# Reading a Binder Interface on a DM13 Domain Protein

## The target and its site

The target is a DM13 domain-containing protein from the bacterium Hymenobacter, possibly shown here as a single domain of it. The binder is a minibinder of 91 residues. All structures and outcomes below are computed, not measured, so a real experiment could disagree with any of them.

Target: MPQLLKYLPLLGLLAAGSTACSSHDDAADPQPAAVTDPATLTTLKTGSVVAQGGTSSKGTLLVARNAAGKELVRLNPDFMTEFHTGSVAIYLARSADQIRVQRAANPANVLKVGVITQNGLQDLVYEGSHAGFTHVVLYCEAAQYNFGAAELK

Starting design: QVIVKEREFEVEGIKYYIFTRAEVTGDIVNELIVILSLVDTNEVIVEMKIKDIPKDEVEKKVYEELKKEIPGLKIEDIPKGAIIYEEVEEN

Folding the sequences together gives this model.
Amino acid sequence: MPQLLKYLPLLGLLAAGSTACSSHDDAADPQPAAVTDPATLTTLKTGSVVAQGGTSSKGTLLVARNAAGKELVRLNPDFMTEFHTGSVAIYLARSADQIRVQRAANPANVLKVGVITQNGLQDLVYEGSHAGFTHVVLYCEAAQYNFGAAELK
Amino acid sequence: QVIVKEREFEVEGIKYYIFTRAEVTGDIVNELIVILSLVDTNEVIVEMKIKDIPKDEVEKKVYEELKKEIPGLKIEDIPKGAIIYEEVEEN
């Protein structure tokens, strides 16, 4: 046995681990759809966020329809909420009451529009219609608590 | 906008954020949610839901659970008013 020929090729360390990393990061990903050119939106409703739960939630938003006829919630550039407890879900709702309570009474009282991890301008395209809903509500699923609500006018 | 500061505390150089919600019927907390995160990263390090505890035991229970993650924690480190009490009507 002149030498132990048990050396495997180093192919296992070949860039395989470097190609898949970091492409899926919930905190950094723009989870909402691409921001739609305002010139192509039809504004349906607007609202101003009133903070709930002692949070710093504030700013403005709108419900609109895009050129494809789908509805979206736009969080305007002045939109802010807190992410200390994780991501924040955006709901259409029949009131500003706690999402947990409204959903438990009837699942149709709320419509989950999207989940956000950052402040500022974002579009949340959803299936369905805002018809019958009066509010957009910011809800932390982990806290099971509203961070704010905007009455749609 | 001072409310955010009322949920932060520091132990041994590490800054924490706490969110606590107590859903109350009479003298019983039906559900207590406690979330503890690191201020600098927003990483959640405690997330728990506790059911059916006496309302007068909430602060003690919060301290006991957080101390498991923060051995140097003293009860006075936890911000006063960090607990939201949400009343639910009895049927």

The site on the target is mostly loop: G53 and G54 in one stretch, E82 to G86 in another, and A142 and A143 leading into a strand with Q144 and Y145. R100, on a helix, adds a positive charge. The surface therefore mixes small residues, a few rings and exposed backbone.

Each variant below is compared with the reference, meaning the best design so far. A variant that the model favors becomes the new reference; otherwise the reference stays.

## The strand 2 face

Q: F19 and E23 both sit on the binder's strand 2. What happens with F19L and E23V together?

A: This variant is far less likely to bind, by the model, so the starting design remains the reference. There, F19 rests against the target's T85, A143, Y145 and F147, while E23 forms a salt bridge with the target's R100. With both mutations the predicted placement is too uncertain to read new contacts from. Valine has no charge to pair with R100, which may contribute, but the two mutations can't be judged apart.

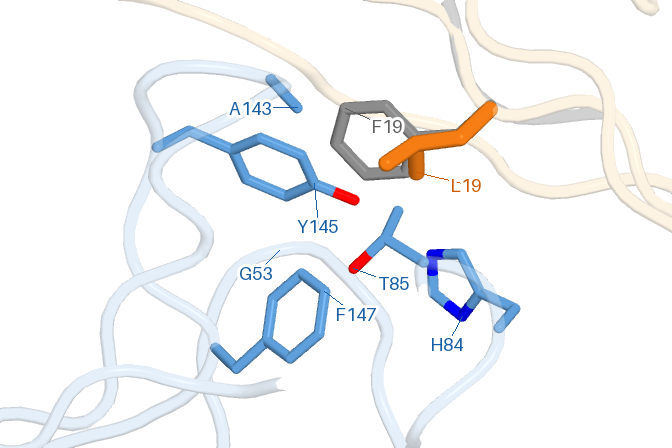
Close-up of F19L, with the old side chain in gray, the new one in orange and the target's G53, H84, T85, A143, Y145 and F147 in blue. Dashes in these pictures mark polar contacts in a single prediction; the text goes by what most predictions agree on, which may be fewer bonds.

## From strand 1 to strand 3

Q: The next variant combines E6M on strand 1, E47Q on strand 4 and V88E in the C-terminal loop. How does it compare?

A: It is favored by the calculation and becomes the new reference. E6 had no steady contact, whereas M6 lies against the target's G54. Position 47 grazes A142 before and after, and position 88 touches nothing in either case. The binder also shifts: V4 now rests against the target's Y145, while R7 loses a hydrogen bond to the backbone of G53 and I84 leaves Y145. The added nonpolar contact at position 6 may help, though the gain belongs to the three mutations jointly.

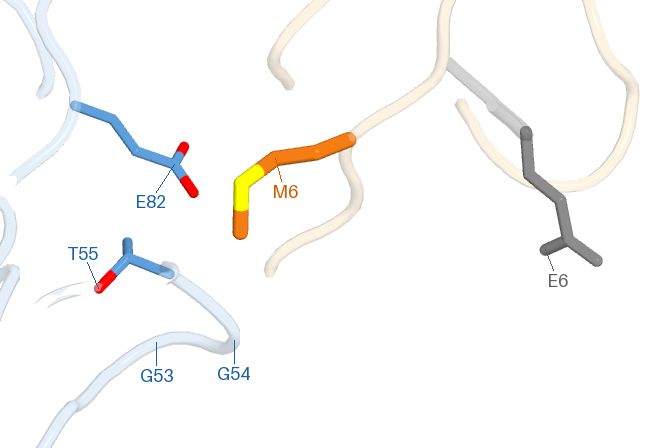
Close-up of E6M, with the target's G53, G54, T55 and E82.

Q: I33 sits on strand 3. What does I33L, a change of shape at nearly constant size, do?

A: The variant is less likely to bind, by the model, and the reference stays. I33 rests against the target's A143 and Q144; L33 keeps only A143. K49 gains a hydrogen bond to Q144, which evidently doesn't make up the difference. As this is a single mutation, the drop is its own, and the lost side-chain contact with Q144 is a plausible cause.

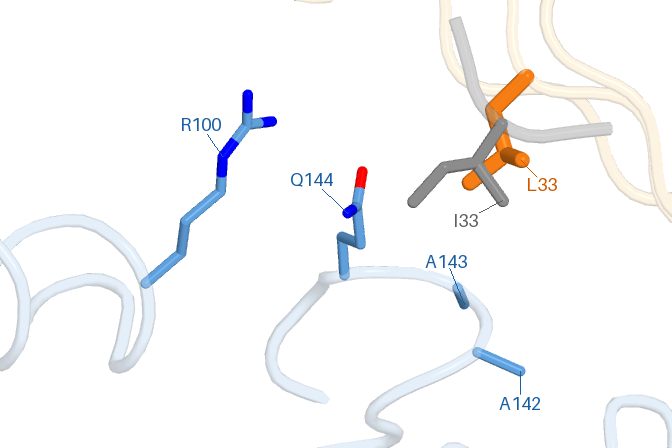
Close-up of I33L, with the target's R100, A142, A143 and Q144.

## Strand 4 and the C-terminal loop

Q: K49Q on strand 4 is paired with E65V on helix 1. What does the pair do?

A: It is disfavored by the calculation, and the reference is kept. Position 49 only brushes the target's Q144 in both versions, and position 65 touches nothing. The changes lie elsewhere, in a shifted pose. R7 gains hydrogen bonds to the backbone of G53 and G54, and R21 trades its bond to the backbone of Q144 for one to A143. In exchange, V4 leaves Y145 and M6 leaves G54. The lost nonpolar contacts may outweigh the polar gains, but neither mutation can be singled out.

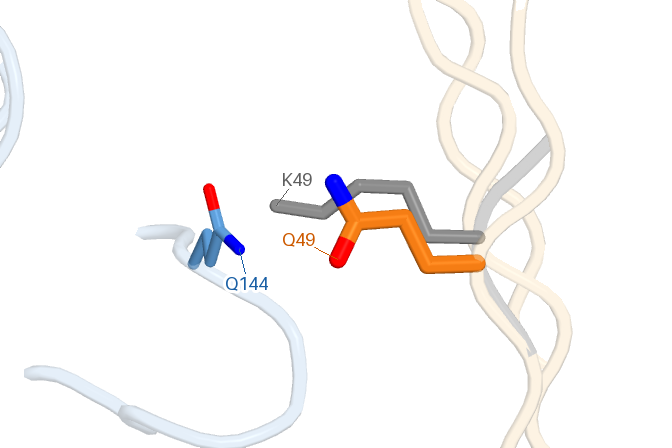
Close-up of K49Q, with the target's Q144.

Q: F19L returns, now with I50Y on strand 4 and E65I on helix 1. Does the new company matter?

A: By the model this variant, too, is less likely to bind, so the reference doesn't change. L19 keeps the contacts F19 has in this reference, with the target's T85 and A143, and positions 50 and 65 touch nothing before or after. The contacts don't explain the drop. Leucine lacks phenylalanine's aromatic ring, which could matter, but three mutations arrived together.

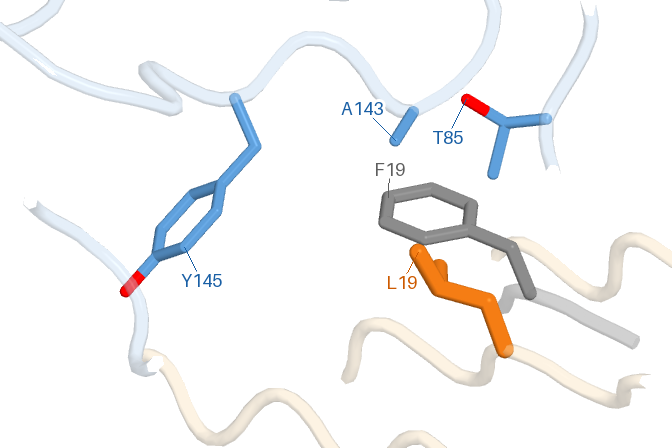
Close-up of F19L, with the target's T85, A143 and Y145.

Q: What follows from V4L on strand 1 with I50F on strand 4?

A: The calculation disfavors it, and the reference holds. L4 keeps the target's Y145 and adds G53, while position 50 still reaches nothing. Around them the pose shifts. M6 moves from G54 to H84, Y17 gains a hydrogen bond to H84, and Q47 gains one to the backbone of A142; R21 loses its bond to the backbone of Q144, and N42 loses its own to H84. With gains and losses this mixed, the contacts don't settle why the variant falls.

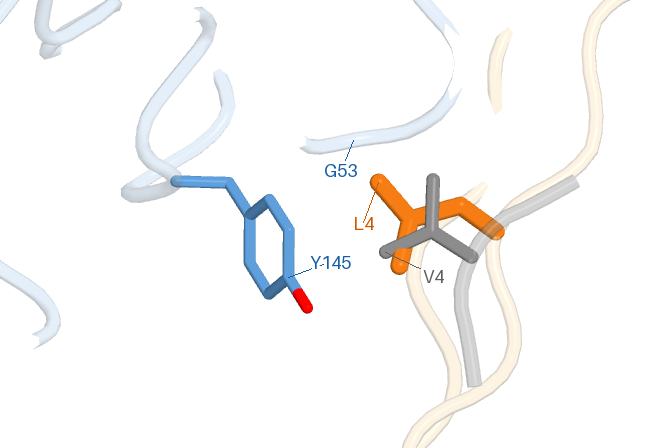
Close-up of V4L, with the target's G53 and Y145.

Q: I84V trims one carbon from a side chain in the C-terminal loop. What is the effect?

A: The variant is about as likely to bind as the reference, by the model, and isn't carried forward. Neither side chain has a steady contact with the target, although the pose moves somewhat. Two similar nonpolar residues away from the interface would be expected to behave alike.

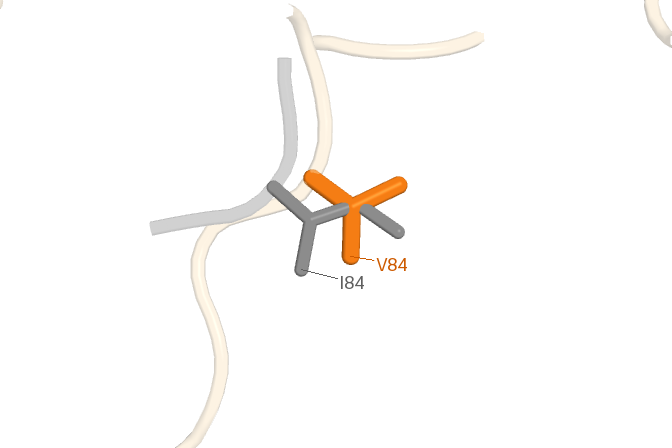
Close-up of I84V, where no target residue is close enough to be drawn.

Q: F19M on strand 2, N42D in the loop after strand 3 and K49F on strand 4 are tried together. How do they do?

A: They leave the design less likely to bind, by the model, and the reference stands. M19 still rests against the target's T85 and A143. D42 keeps N42's contacts with F83 and H84, including a hydrogen bond to H84. F49 grazes A142 as well as Q144, and M6 leaves G54 as the pose shifts. Methionine, like leucine, has no aromatic ring, a possible factor at position 19 that this combination can't isolate.

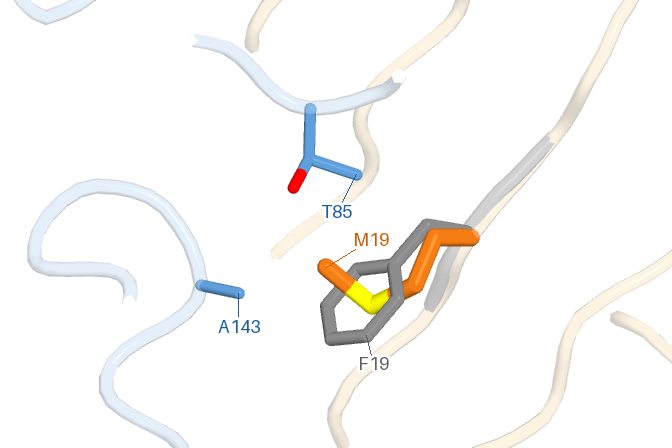
Close-up of F19M, with the target's T85 and A143.

## Position 39 and strand 1

Q: V39 lies in the loop after strand 3. What does V39L do on its own?

A: This variant is favored by the calculation and becomes the new reference. Both side chains only skim the target's H84, and M6 even loses its packing against G54, so the listed contacts don't account for the gain. Leucine offers slightly more nonpolar surface, which may be enough.

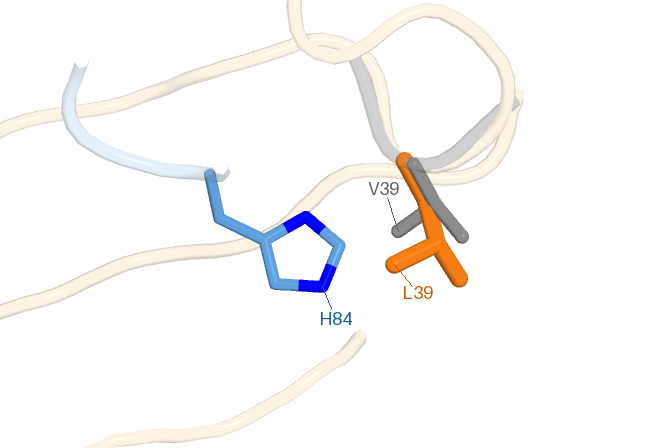
Close-up of V39L, with the target's H84.

Q: V4W puts a large aromatic side chain on strand 1. How does it fare?

A: It is less likely to bind, by the model, so the reference is unchanged. V4 rests against the target's Y145; W4 gives that up, and its backbone instead forms a hydrogen bond with the backbone of G54. I3 comes to lie against G54, and R7 gains hydrogen bonds to the backbone of G53 and G54. However, E31 loses its salt bridge with R100. Tryptophan is much larger than valine, so it may force this rearrangement.

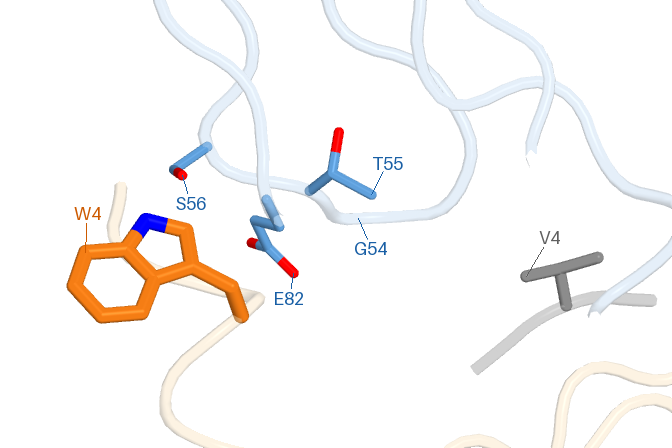
Close-up of V4W, with the target's G54, T55, S56 and E82.

Q: Position 39 is tested again with L39D. What does a negative charge do there?

A: The calculation disfavors it, and L39 stays in the reference. The aspartate still only skims the target's H84, and M6 picks up packing against T55. With contacts this similar, the likeliest difference is polarity: a nonpolar side chain has been swapped for a charged one.

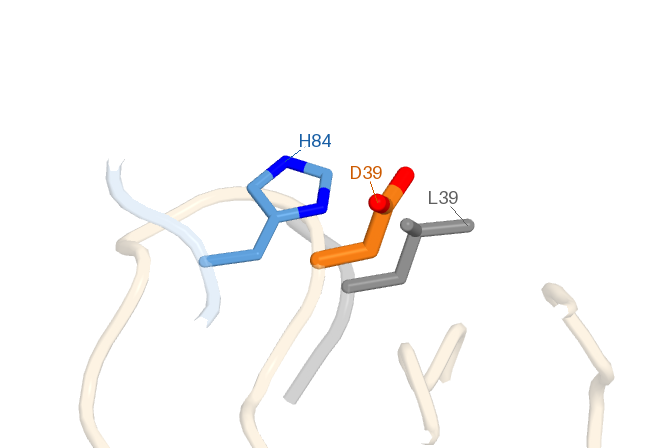
Close-up of L39D, with the target's H84.

## The loop at 44 and the charges near R100

Q: V44M in the loop before strand 4 comes with K49R on strand 4 and E69D on helix 1. What is the result?

A: The variant is less likely to bind, by the model, and the reference is retained. M44 rests against the target's T85 just as V44 does, R49 brushes Q144 as K49 does, and position 69 touches nothing. I33 loses its contact with A143 as the pose shifts. That loss fits the drop, but it can't be traced to one mutation.

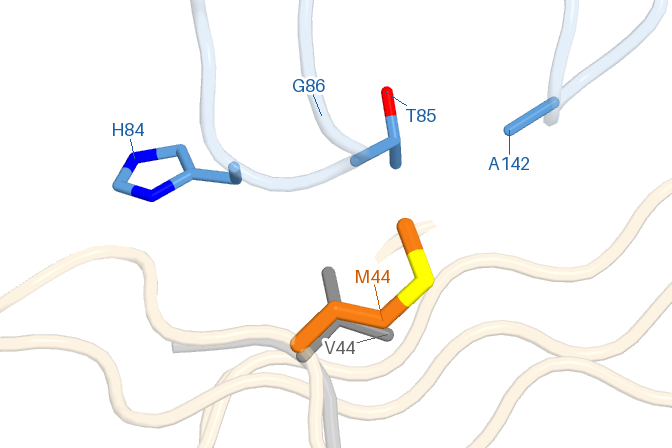
Close-up of V44M, with the target's H84, T85, G86 and A142.

Q: R21K on strand 2 keeps a positive charge, while E31V on strand 3 removes a negative one. What do they do together?

A: The pair is strongly disfavored by the calculation, and the reference remains. K21 keeps the hydrogen bond to the backbone of Q144, still sits near the similarly charged R100, and adds contact with Y145. V31 has nothing in place of E31's salt bridge with R100. Elsewhere, R7 gains a hydrogen bond to the backbone of G53 and I84 reaches Y145, while V4 leaves Y145 and I33 leaves Q144. Losing the charge that offsets R100 is the likeliest reason, though the mutations weren't separated.

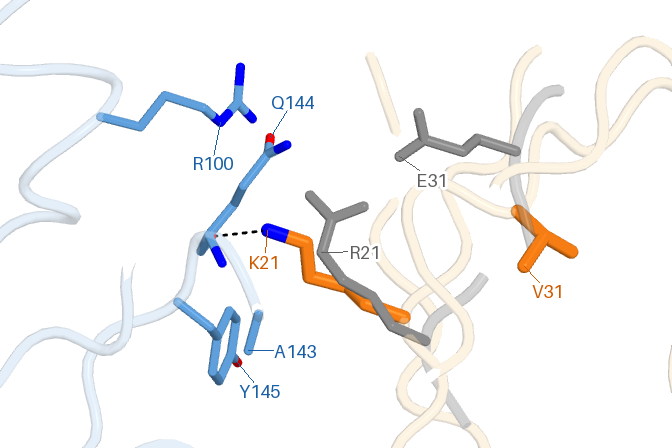
Close-up of R21K and E31V, with the target's R100, A143, Q144 and Y145.

## Strand 1 and the central side chains

Q: M6N on strand 1 is joined by E43R in the loop before strand 4. Where does this lead?

A: The variant is more likely to bind, by the model, and becomes the new reference. M6 grazed the target's G53, G54 and T55; N6 grazes only the two glycines, and R43 touches nothing. V2 now rests against Y145 and R21 against Q144, while I33 leaves A143. The new packing may explain the gain, but not which mutation brings it.

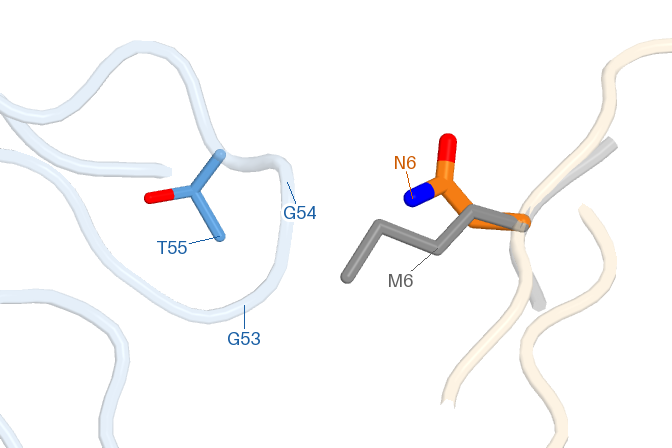
Close-up of M6N, with the target's G53, G54 and T55.

Q: V4N, F19W and V44H change strand 1, strand 2 and the loop before strand 4 at once. What happens?

A: The design becomes far less likely to bind, by the model, and the reference stays. W19 keeps T85 and A143, adds Y145 and F147, and forms a hydrogen bond to the backbone of A143. H44 keeps T85 and bonds to the backbone of H84 and T85. Y17 gains a hydrogen bond to E82 and packing against T85, and L39 settles against H84. But N4 swaps its packing against G53 and Y145 for a hydrogen bond to the backbone of G54, V2 leaves Y145, R21 loses its bond to the backbone of Q144, and E31 loses R100. More contacts don't guarantee a better prediction; the lost salt bridge may weigh heavily.

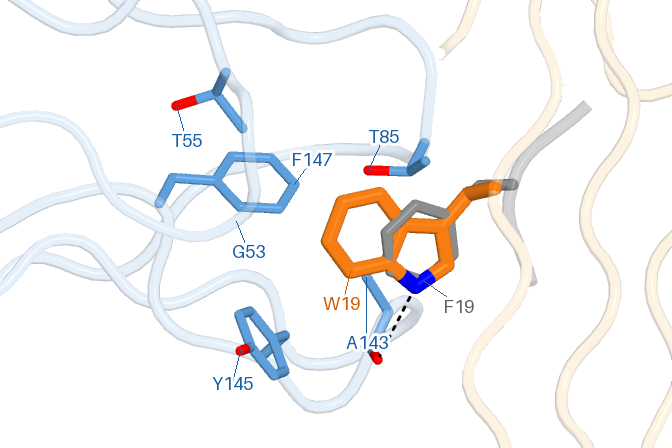
Close-up of F19W, with the target's G53, T55, T85, A143, Y145 and F147.

Q: What do V4M on strand 1 and I35Y on strand 3 do together?

A: They are strongly disfavored by the calculation, and the reference keeps its place. In it, V4 rests against the target's G53 and Y145, and I35 against T85, A142 and A143. The variant's placement is too uncertain to show what replaces these contacts. Tyrosine is bulkier and more polar than isoleucine, so it may fit poorly there, but V4M could share the blame.

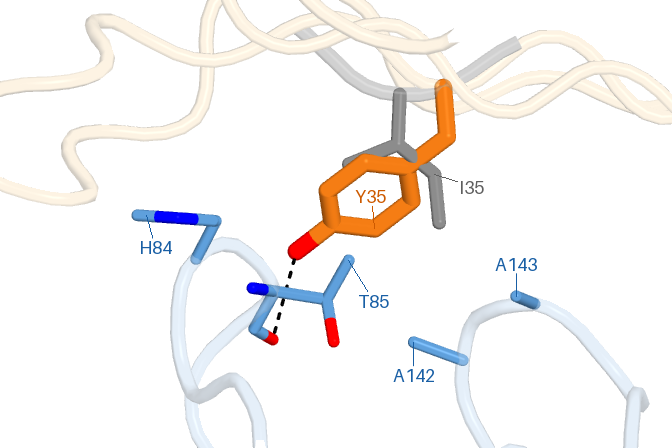
Close-up of I35Y, with the target's H84, T85, A142 and A143.

## The final design

The last reference is the best design overall, and by the model it is far more likely to bind than the start. It carries E6N, V39L, E43R, E47Q and V88E.

Final design: QVIVKNREFEVEGIKYYIFTRAEVTGDIVNELIVILSLLDTNRVIVQMKIKDIPKDEVEKKVYEELKKEIPGLKIEDIPKGAIIYEEEEEN

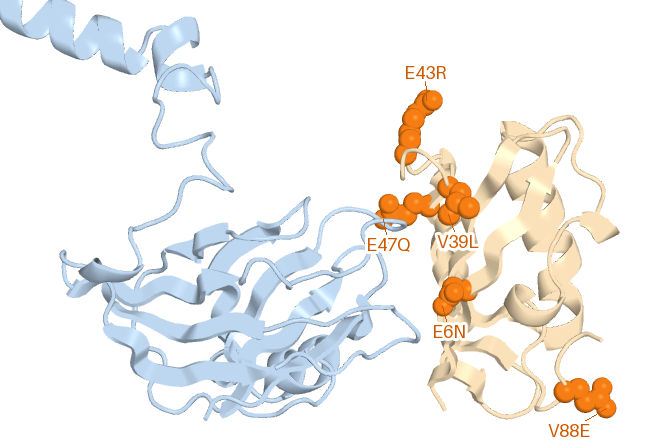
The whole final complex, with the target in pale blue, the binder in pale orange and the side chains that differ from the start as orange spheres.

## What this target wants from a binder

The predictions favor a nonpolar core on strands 1 to 3. V2 and V4 rest against the target's Y145, F19 and I35 cover T85 and A143, and I33 meets Q144. Position 4 favors valine over every alternative tried, though only tryptophan was tested alone. Position 19 favors phenylalanine: leucine, methionine and tryptophan all came in losing combinations. At 33, isoleucine is preferred to leucine on direct evidence. Tyrosine at 35 looks risky, but was tried only alongside V4M.

Around that core, the predictions favor a negative charge facing the target's R100, supplied by E31 in the final design, and polar side chains such as S37, N42 and R21 that reach H84 or exposed backbone. V44 covers T85, and its replacements appeared only in losing groups.

At the rim, position 39 favors leucine over valine or aspartate, each tested singly. Position 6 accepts methionine and then asparagine, always with partners. None of the five mutations in the final design sits at a main contact, so the predictions favor keeping the core intact and adjusting its surroundings. What to avoid is removing the charge opposite R100, or judging a variant by its number of contacts alone.